# Fitting a helical minibinder to a TetR-family regulator

The target is a regulatory protein of the TetR family from Micrococcales, and the sequence here may cover just one domain.

Target sequence: MTEEQLARGPGRPAQLSVEAIVGAALESRANDLTVRGLARRLDVTHKALYRWVGDRDGLLDLISDHLLDQVLARIADAPTTAWRAWLANFGRLLRAEFLPVADAEVLAQFPRETSTYQELQHRAEAVMVSHKLTLEQARDSFSVVLFTVWGWIAAEKLCAEQPDHERTFAAMLDALTRGLPTPPSH

The site is mostly helical. It combines a hydrophobic stretch, including target Val144, Phe147, Trp152 and Leu176, with the acidic Glu113, Glu136 and Asp140 and the basic Arg178.

Starting binder, 70 residues: MRRLRRLRRRFVRFMDLLAKVIDNVADEIEEEGGGSDEDEEILEILLRAYFYNFVFHTPVLSRRLRRALS

Predicted complex (target, then binder):
């Protein structure tokens, strides 16, 4: 494959897009989620994809940011009047965006701690701090929800025959957020 | 090696935080006179979450620890 992607034929732009890269990644097994492996899947040269993403870390960061941007967009309109409910909704949105990642080992590579991740974290912290949690409590609660959601959806992939994954996940989030620390009384 | 030590510390802290969440819920249930089937289901689902997180994160942590020891 040439650098110009001349094998594409006339009338078609030789284009990569974030959507194409993410779409291919969502269907990839862990062994194939490399710059070379994804270039092969996208039918582009390694060099062409490398210019877009750099190394593997850049590839993973781009995928993570795309999915987290969807979470940010969806959480933007969520009520902030009850911080536990806000966090439960956040966990539900994380599942919605990351559940399509087919391979649990791929899922384990995410989320990446990029500026997009930090923006999402800061928004969650602001909600909790506005309800008088300390910053440490907010950071801990964000961390607990995030990592517990990841463990749970990874387990769903390994236990495909269990019925009603969505309802069971919601029950888990309700129980989890119920146990998060309360604001200090003084 | 710095990455591995940071990952290990994060895992231990995360599991400690989750255990505290479970303890908080258990204490609340006990204060409310607990023991209903619904109370047991709540605790059971949280213990399942704990187990899933341990299983999910442990292979990654174990692999990274082996690299640090080699």
């Amino acid at each position: 494959m040439t650098e110009e992607q001349l094998a594409r034929g006339p009338g078609r732009p030789a284009q990569l897009s974030v959507e194409a890269i993410v779409g291919a990644a969502l269907e990839s097994r862990a062994n194939d989620l490399t710059v070379r492996g994804l270039a092969r899947r996208l039918d582009v040269t390694h060099k062409a994809l490398y210019r877009w993403v750099g190394d593997r870390d850049g590839l993973l960061d781009l995928i993570s940011d795309h999915l987290l941007d969807q979470v940010l967009a969806r959480i933007a309109d969520a009520p902030t009047t009850a911080w536990r409910a806000w966090l439960a909704n956040f966990g539900r949105l994380l599942r919605a965006e990351f559940l399509p990642v087919a391979d649990a080992e791929v899922l384990a590579q995410f989320p990446r701690e990029t500026s997009t991740y930090q923006e999402l974290q800061h928004r969650a912290e602001a909600v909790m701090v506005s309800h008088k949690l300390t910053l440490e409590q907010a950071r801990d609660s964000f961390s607990v929800v995030l990592f517990t959601v990841w463990g749970w959806i990874a387990a769903e992939k390994l236990c495909a025959e269990q019925p009603d994954h969505e309802r069971t996940f919601a029950a888990m989030l309700d129980a989890l957020t119920r146990g998060l620390p309360t604001p200090p009384s003084h | 090696m710095r990455r591995l030590r940071r990952l290990r510390r994060r895992f231990v802290r995360f599991m400690d935080l989750l255990a505290k969440v479970i303890d908080n819920v258990a204490d609340e249930i006990e204060e409310e006179g607990g023991g209903s089937d619904e109370d047991e289901e709540i605790l059971e689902i949280l213990l399942r979450a704990y187990f899933y997180n341990f299983v999910f994160h442990t292979p990654v942590l174990s692999r990274r620890l082996r690299r640090a020891l080699s």

The binder meets this surface with two helices. All structures here are models, and every effect on binding is computed from them rather than measured. Each mutant is compared with the template, meaning the best design so far.

## 1. p.Ile45Leu

Binder Ile45, in helix 2, packs against target Trp152, Thr168, Ala171 and Met172. What p.Ile45Leu produces in the prediction is essentially unaltered binding, so the template stays.

Leucine keeps these partners except Thr168. Elsewhere, binder Arg6 and Glu41 form salt bridges with target Glu113 and Arg167, and binder Ala49 reaches Met172, while binder Val25 leaves Arg178. The patch seems to accept either branching pattern in an aliphatic side chain of this size.

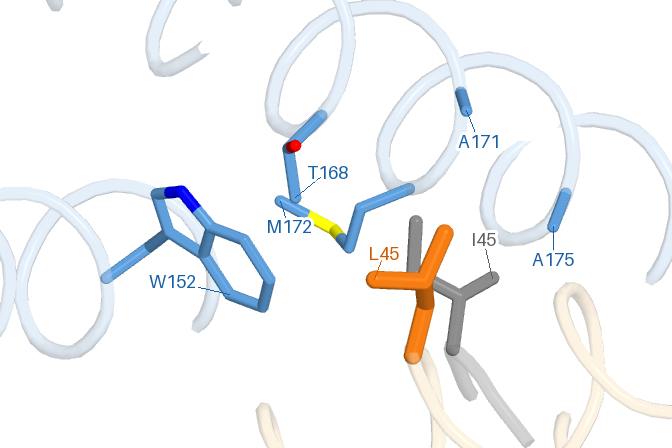
The p.Ile45Leu mutation beside target Trp152, Thr168, Ala171, Met172 and Ala175, with the old side chain gray, the new one orange and target residues blue. In every panel, a dashed line is a polar contact in that particular model; only those that persist from model to model count as bonds in the text.

## 2. p.Phe14Val/p.Asn53Thr

Binder Phe14, in helix 1, rests on target Val144 and Phe147, while Asn53, in helix 2, only grazes target Phe147, Thr148 and Gly151. Swapping in p.Phe14Val/p.Asn53Thr is expected to give a stronger binder, and this mutant becomes the template.

Val14 keeps both partners and adds target Ser143, and Thr53 packs on Phe147. Binder Leu18 and Ala49 also gain contact with target Val144 and Met172, respectively. Removing a bulky ring may let the helices settle closer, and threonine's methyl group may suit an aromatic neighbor better than an amide does. Neither mutation is tested alone, so the credit belongs to the pair.

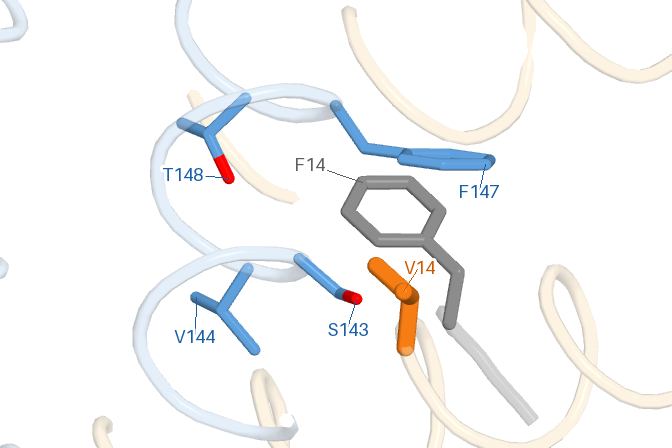
The p.Phe14Val mutation with target Ser143, Val144, Phe147 and Thr148.

## 3. p.Ala49Lys

Binder Ala49, in helix 2, sits against target Trp152 and Met172. Compared with the template, p.Ala49Lys is predicted to reduce affinity sharply, and it is dropped.

The mutant cannot be placed on the target with confidence, so there are no new contacts to read. Most likely a long, charged side chain finds neither room nor a compensating charge in a hydrophobic space that a methyl group fills.

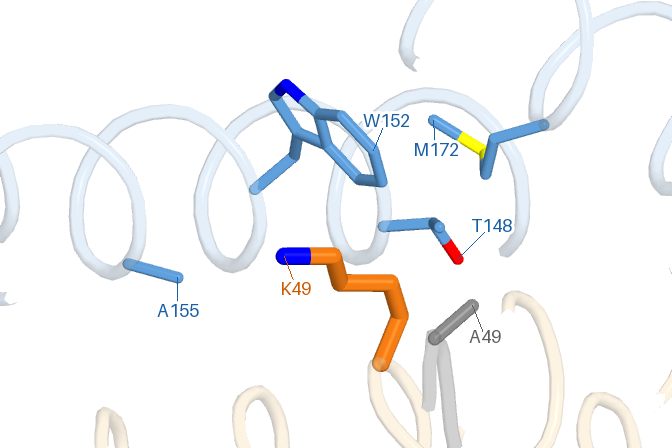
The p.Ala49Lys mutation with target Thr148, Trp152, Ala155 and Met172.

## 4. p.Tyr52Phe

Binder Tyr52, also in helix 2, lies on target Trp152 and Ala155. With p.Tyr52Phe, modelled binding comes out about the same, and the template keeps tyrosine.

Phenylalanine holds both contacts and adds target Gly151, and binder Arg63 forms a salt bridge with target Glu105. The ring appears to do the packing, with little help from the hydroxyl.

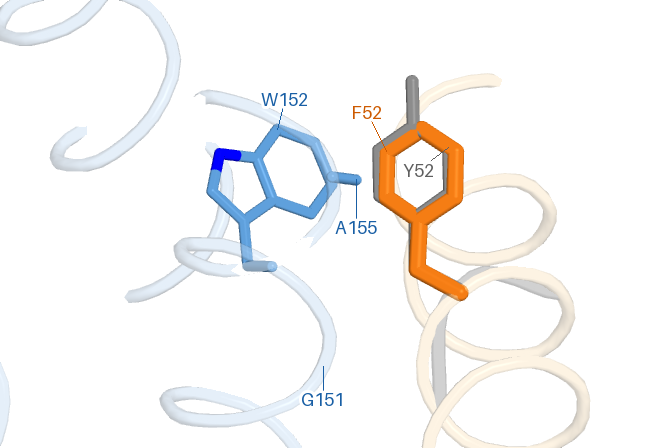
The p.Tyr52Phe mutation with target Gly151, Trp152 and Ala155.

## 5. p.Arg48Lys

Binder Arg48, a turn earlier in helix 2, leans on target Trp152. Swapping in p.Arg48Lys leaves a binder predicted to be about equally good, so arginine stays.

Lysine packs on the same tryptophan. Both residues offer a long aliphatic stem and a positive tip, either of which can suit an indole ring, so the guanidinium group itself seems dispensable.

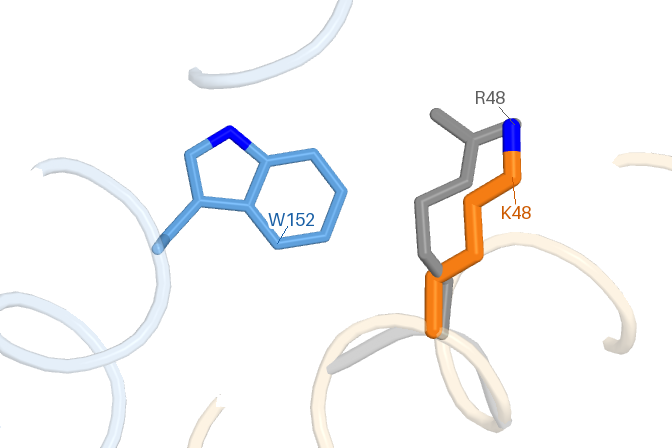
The p.Arg48Lys mutation with target Trp152.

## 6. p.Val21Ala

Binder Val21, in helix 1, touches target Leu176, Gly179 and Leu180. Relative to the template, p.Val21Ala is predicted to preserve affinity, and it is not carried forward.

Alanine reaches only Gly179, and binder Leu18 loses its contact with target Val144. Shedding hydrophobic packing often carries a cost, and the contacts do not explain why none shows here.

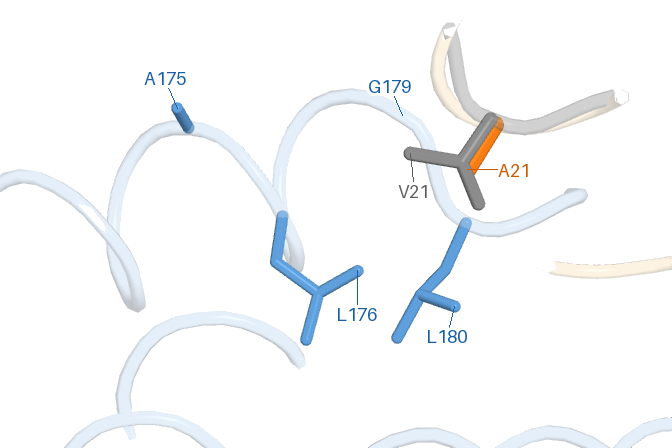
The p.Val21Ala mutation with target Ala175, Leu176, Gly179 and Leu180.

## 7. p.Val25Arg

Binder Val25, the next turn along helix 1, packs against target Arg178. What p.Val25Arg yields is much the same computed binding, and the template is unchanged.

The new arginine finds no stable partner. Binder Val21 also loses target Leu176, Asn24 loses its hydrogen bond to the target Gly179 backbone, and Glu28 loses its salt bridge to Arg178. Like charges may be pushing apart, but the flat outcome suggests that this end of the helix contributes little.

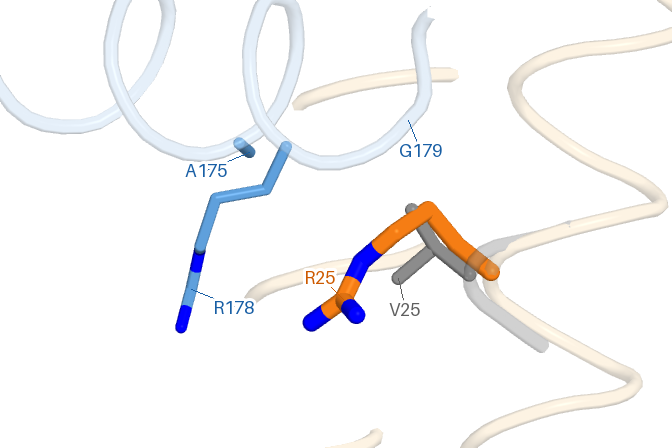
The p.Val25Arg mutation with target Ala175, Arg178 and Gly179.

## 8. p.Arg13Ser

Binder Arg13, in helix 1, forms salt bridges with target Glu136 and Asp140 and also packs against the latter. Introducing p.Arg13Ser is expected to leave the binder about as strong as before, and the template retains arginine.

Serine merely brushes Asp140, and the salt bridges are gone. They may have been worth little, since ion pairs near solvent often barely repay the cost of shedding water.

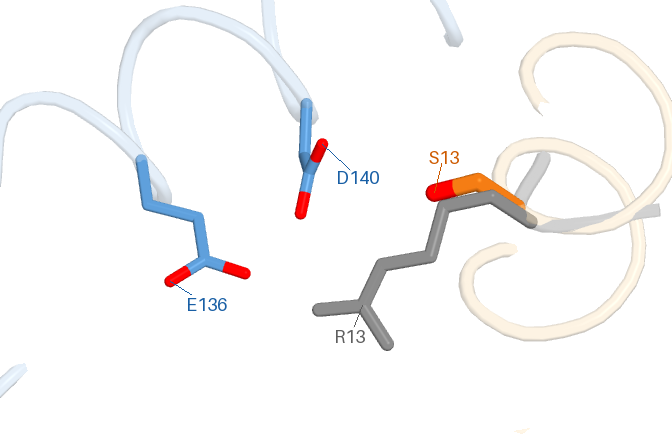
The p.Arg13Ser mutation with target Glu136 and Asp140.

## 9. p.Pro59Ser

Binder Pro59 lies in helix 2 and makes no lasting contact with the target. Compared with the template, p.Pro59Ser is predicted to enhance affinity, and it joins p.Phe14Val/p.Asn53Thr in the new template.

Serine does not engage the target either, but binder Thr53 now packs on target Thr148. The effect is presumably indirect. Proline lacks the amide hydrogen needed for helical hydrogen bonding, so replacing it may let helix 2 seat itself better.

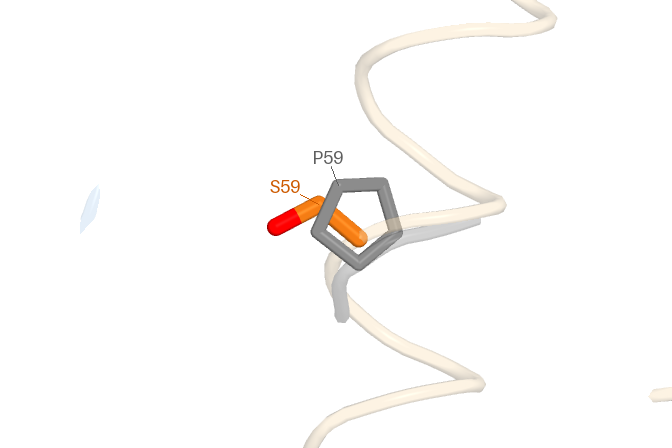
The p.Pro59Ser mutation, with no target residue near enough to be drawn.

## 10. p.Tyr52His

Binder Tyr52 still rests on target Trp152 and Ala155. The computed result of p.Tyr52His is effectively unaltered binding, so tyrosine remains.

Histidine packs on the same residues. Together with the phenylalanine mutant, this suggests that a flat ring suffices here, even a smaller and more polar one.

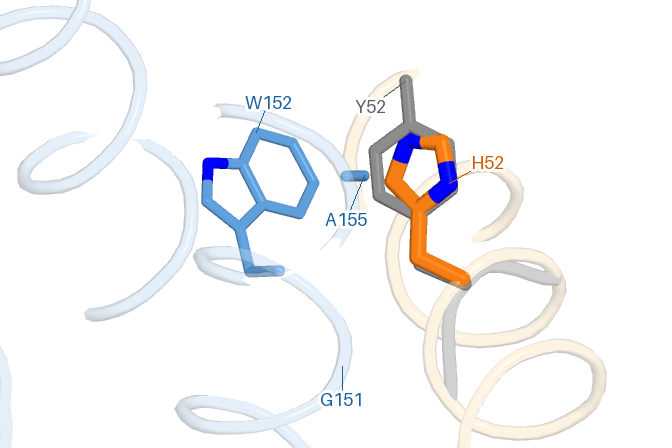
The p.Tyr52His mutation with target Gly151, Trp152 and Ala155.

## 11. p.Arg10Phe/p.Phe56Ile

Binder Arg10, in helix 1, forms a salt bridge with target Glu113, hydrogen-bonds to Tyr117 and Ser143, and packs on Phe147. Binder Phe56, in helix 2, covers target Ala108, Trp150, Gly151 and Ala154. Swapping in p.Arg10Phe/p.Phe56Ile gives what is predicted to be a weaker binder, and the pair is set aside.

Phe10 packs on Ser143 and Phe147 but cannot make the polar bonds, and Ile56 keeps only Gly151 and Ala154. Binder Val14 loses target Ser143, and binder Thr53 loses Phe147 and Thr148. New contacts from binder Val60 to target Ala108 and from binder Arg63 to target Glu105 evidently do not compensate. The cause could be the lost polar network, the missing ring at position 56, or both.

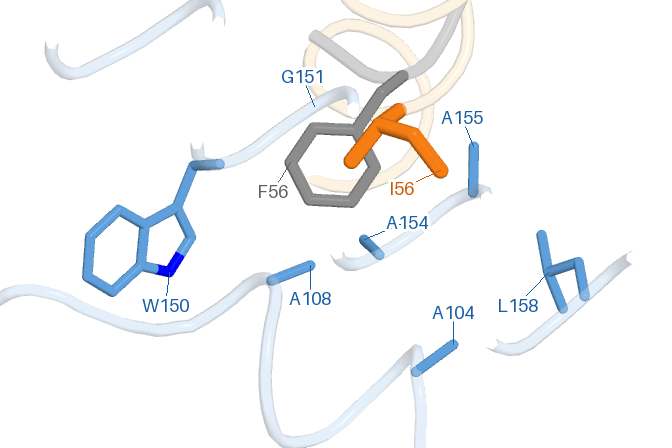
The p.Phe56Ile mutation with target Ala104, Ala108, Trp150, Gly151, Ala154, Ala155 and Leu158.

## 12. p.Val21Ala

In the template that now carries Ser59, binder Val21 again contacts target Leu176, Gly179 and Leu180. Against this background, p.Val21Ala is predicted to maintain affinity, and valine stays.

Alanine once more touches only Gly179. The same outcome on two templates strengthens the inference that packing on these leucines adds little.

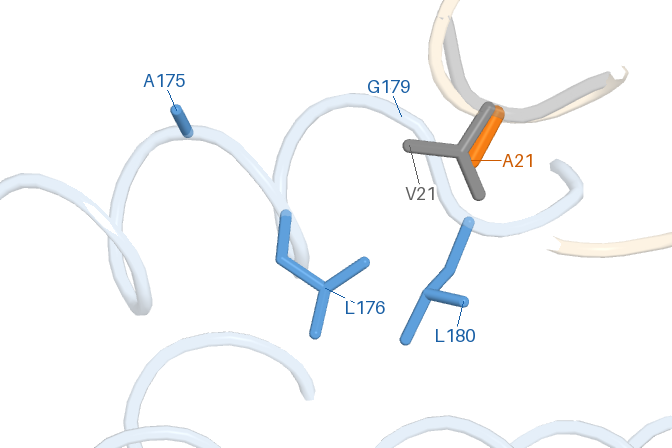
The p.Val21Ala mutation with target Ala175, Leu176, Gly179 and Leu180.

## 13. p.Glu28Tyr/p.Arg48Lys

Binder Glu28, in helix 1, forms a salt bridge with target Arg178, and binder Arg48 lies on target Trp152. What p.Glu28Tyr/p.Arg48Lys produces in the model is no real change in binding, and neither mutation is kept.

Tyr28 packs against Arg178, which loses binder Val25 but pairs with binder Glu32. Lys48 stays on Trp152, as it did alone, and binder Arg63 bridges to target Glu105. Glu32 may simply be taking over the role of counter-charge.

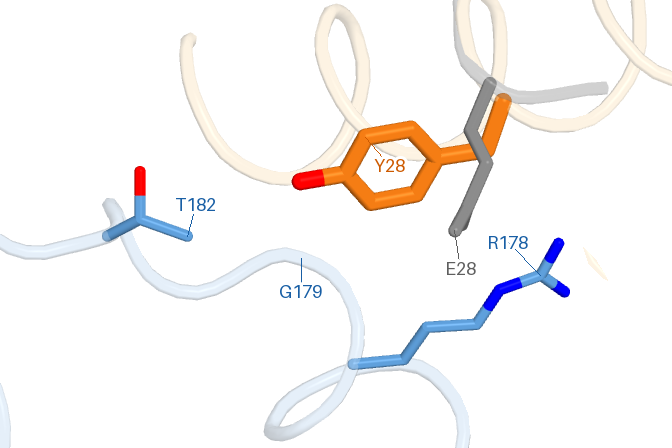
The p.Glu28Tyr mutation with target Arg178, Gly179 and Thr182.

## 14. p.Phe11Leu

Binder Phe11, in helix 1, makes only glancing contact with target Phe147. Putting in p.Phe11Leu should, by the prediction, leave an equally good binder, so the template stands.

Leucine does pack on Phe147. Several binder residues already surround that ring, which may be why another brings no clear gain.

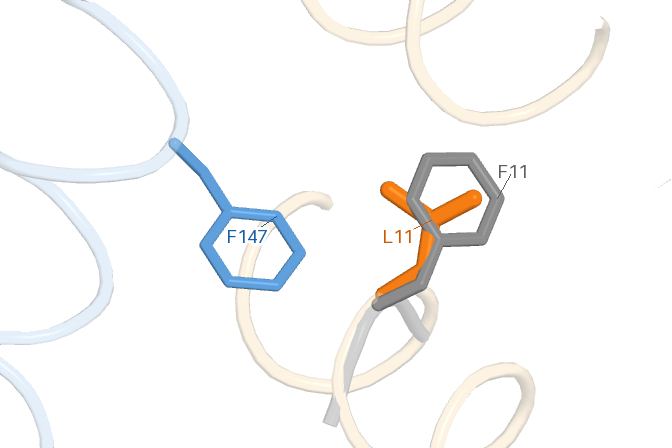
The p.Phe11Leu mutation with target Phe147.

## 15. p.Leu7Glu/p.Glu28Ser

In helix 1, binder Leu7 packs on target Phe147 and binder Glu28 pairs with target Arg178. Compared with the template, p.Leu7Glu/p.Glu28Ser is predicted to leave affinity much as it is, and it is not adopted.

Glu7 has no steady hold on the target. Ser28 hydrogen-bonds to Arg178, and binder Glu32 again supplies a salt bridge. Both positions look peripheral, although opposing effects could be hidden within the pair.

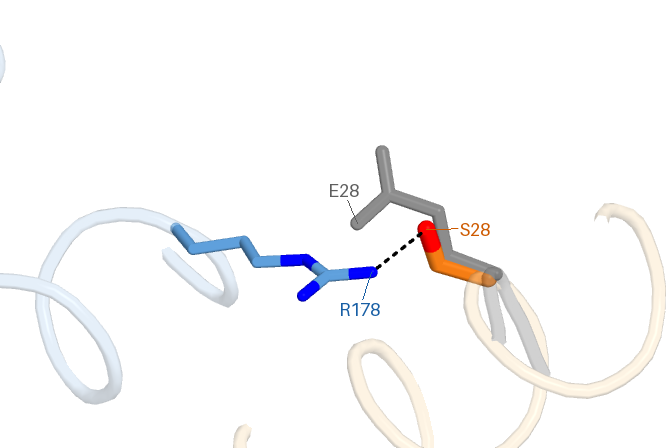
The p.Glu28Ser mutation with target Arg178.

## The final design and what the target wants

The best design overall is p.Phe14Val/p.Asn53Thr/p.Pro59Ser. Its interface is modelled with confidence, and its predicted binding is far better than that of the starting design.

Final sequence: MRRLRRLRRRFVRVMDLLAKVIDNVADEIEEEGGGSDEDEEILEILLRAYFYTFVFHTSVLSRRLRRALS

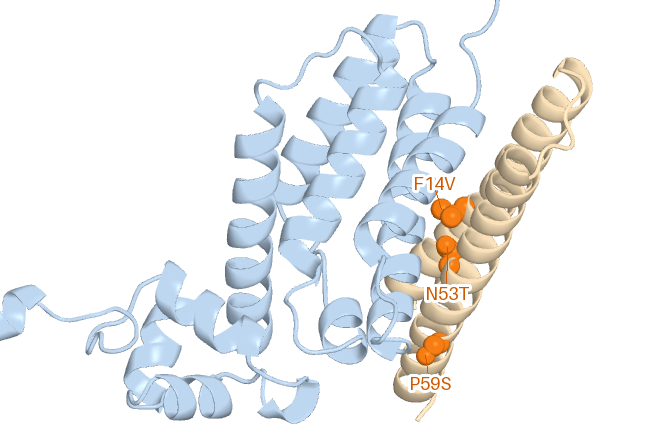
The final complex, with the target pale blue, the binder pale orange and the side chains that differ from the start as orange spheres.

The predictions favor close, largely hydrophobic packing around target Val144, Phe147 and Trp152. Compact side chains at binder positions 14 and 53, valine and threonine together, suit the Phe147 region. Near Trp152, the models accept isoleucine or leucine at 45, arginine or lysine at 48, and any of the tested rings at 52. Position 49 appears to need something small and nonpolar, although lysine is the only alternative tried.

Binder Arg10, with its polar network, and Phe56, lying across target Trp150 and Gly151, are best kept, since replacing them together weakens predicted binding. Serine is favored over proline at 59, probably for the sake of helix 2, whose His57 and Arg64 hydrogen-bond to the backbone of target Phe147 and Ala108 in the final model.

Binder positions 7, 11, 13, 21, 25 and 28 tolerate the changes tried, and salt bridges to target Glu136, Asp140 and Arg178 seem to count for little. What the predictions argue against is a long, charged side chain at 49, a proline at 59, and giving up Arg10 and Phe56 together.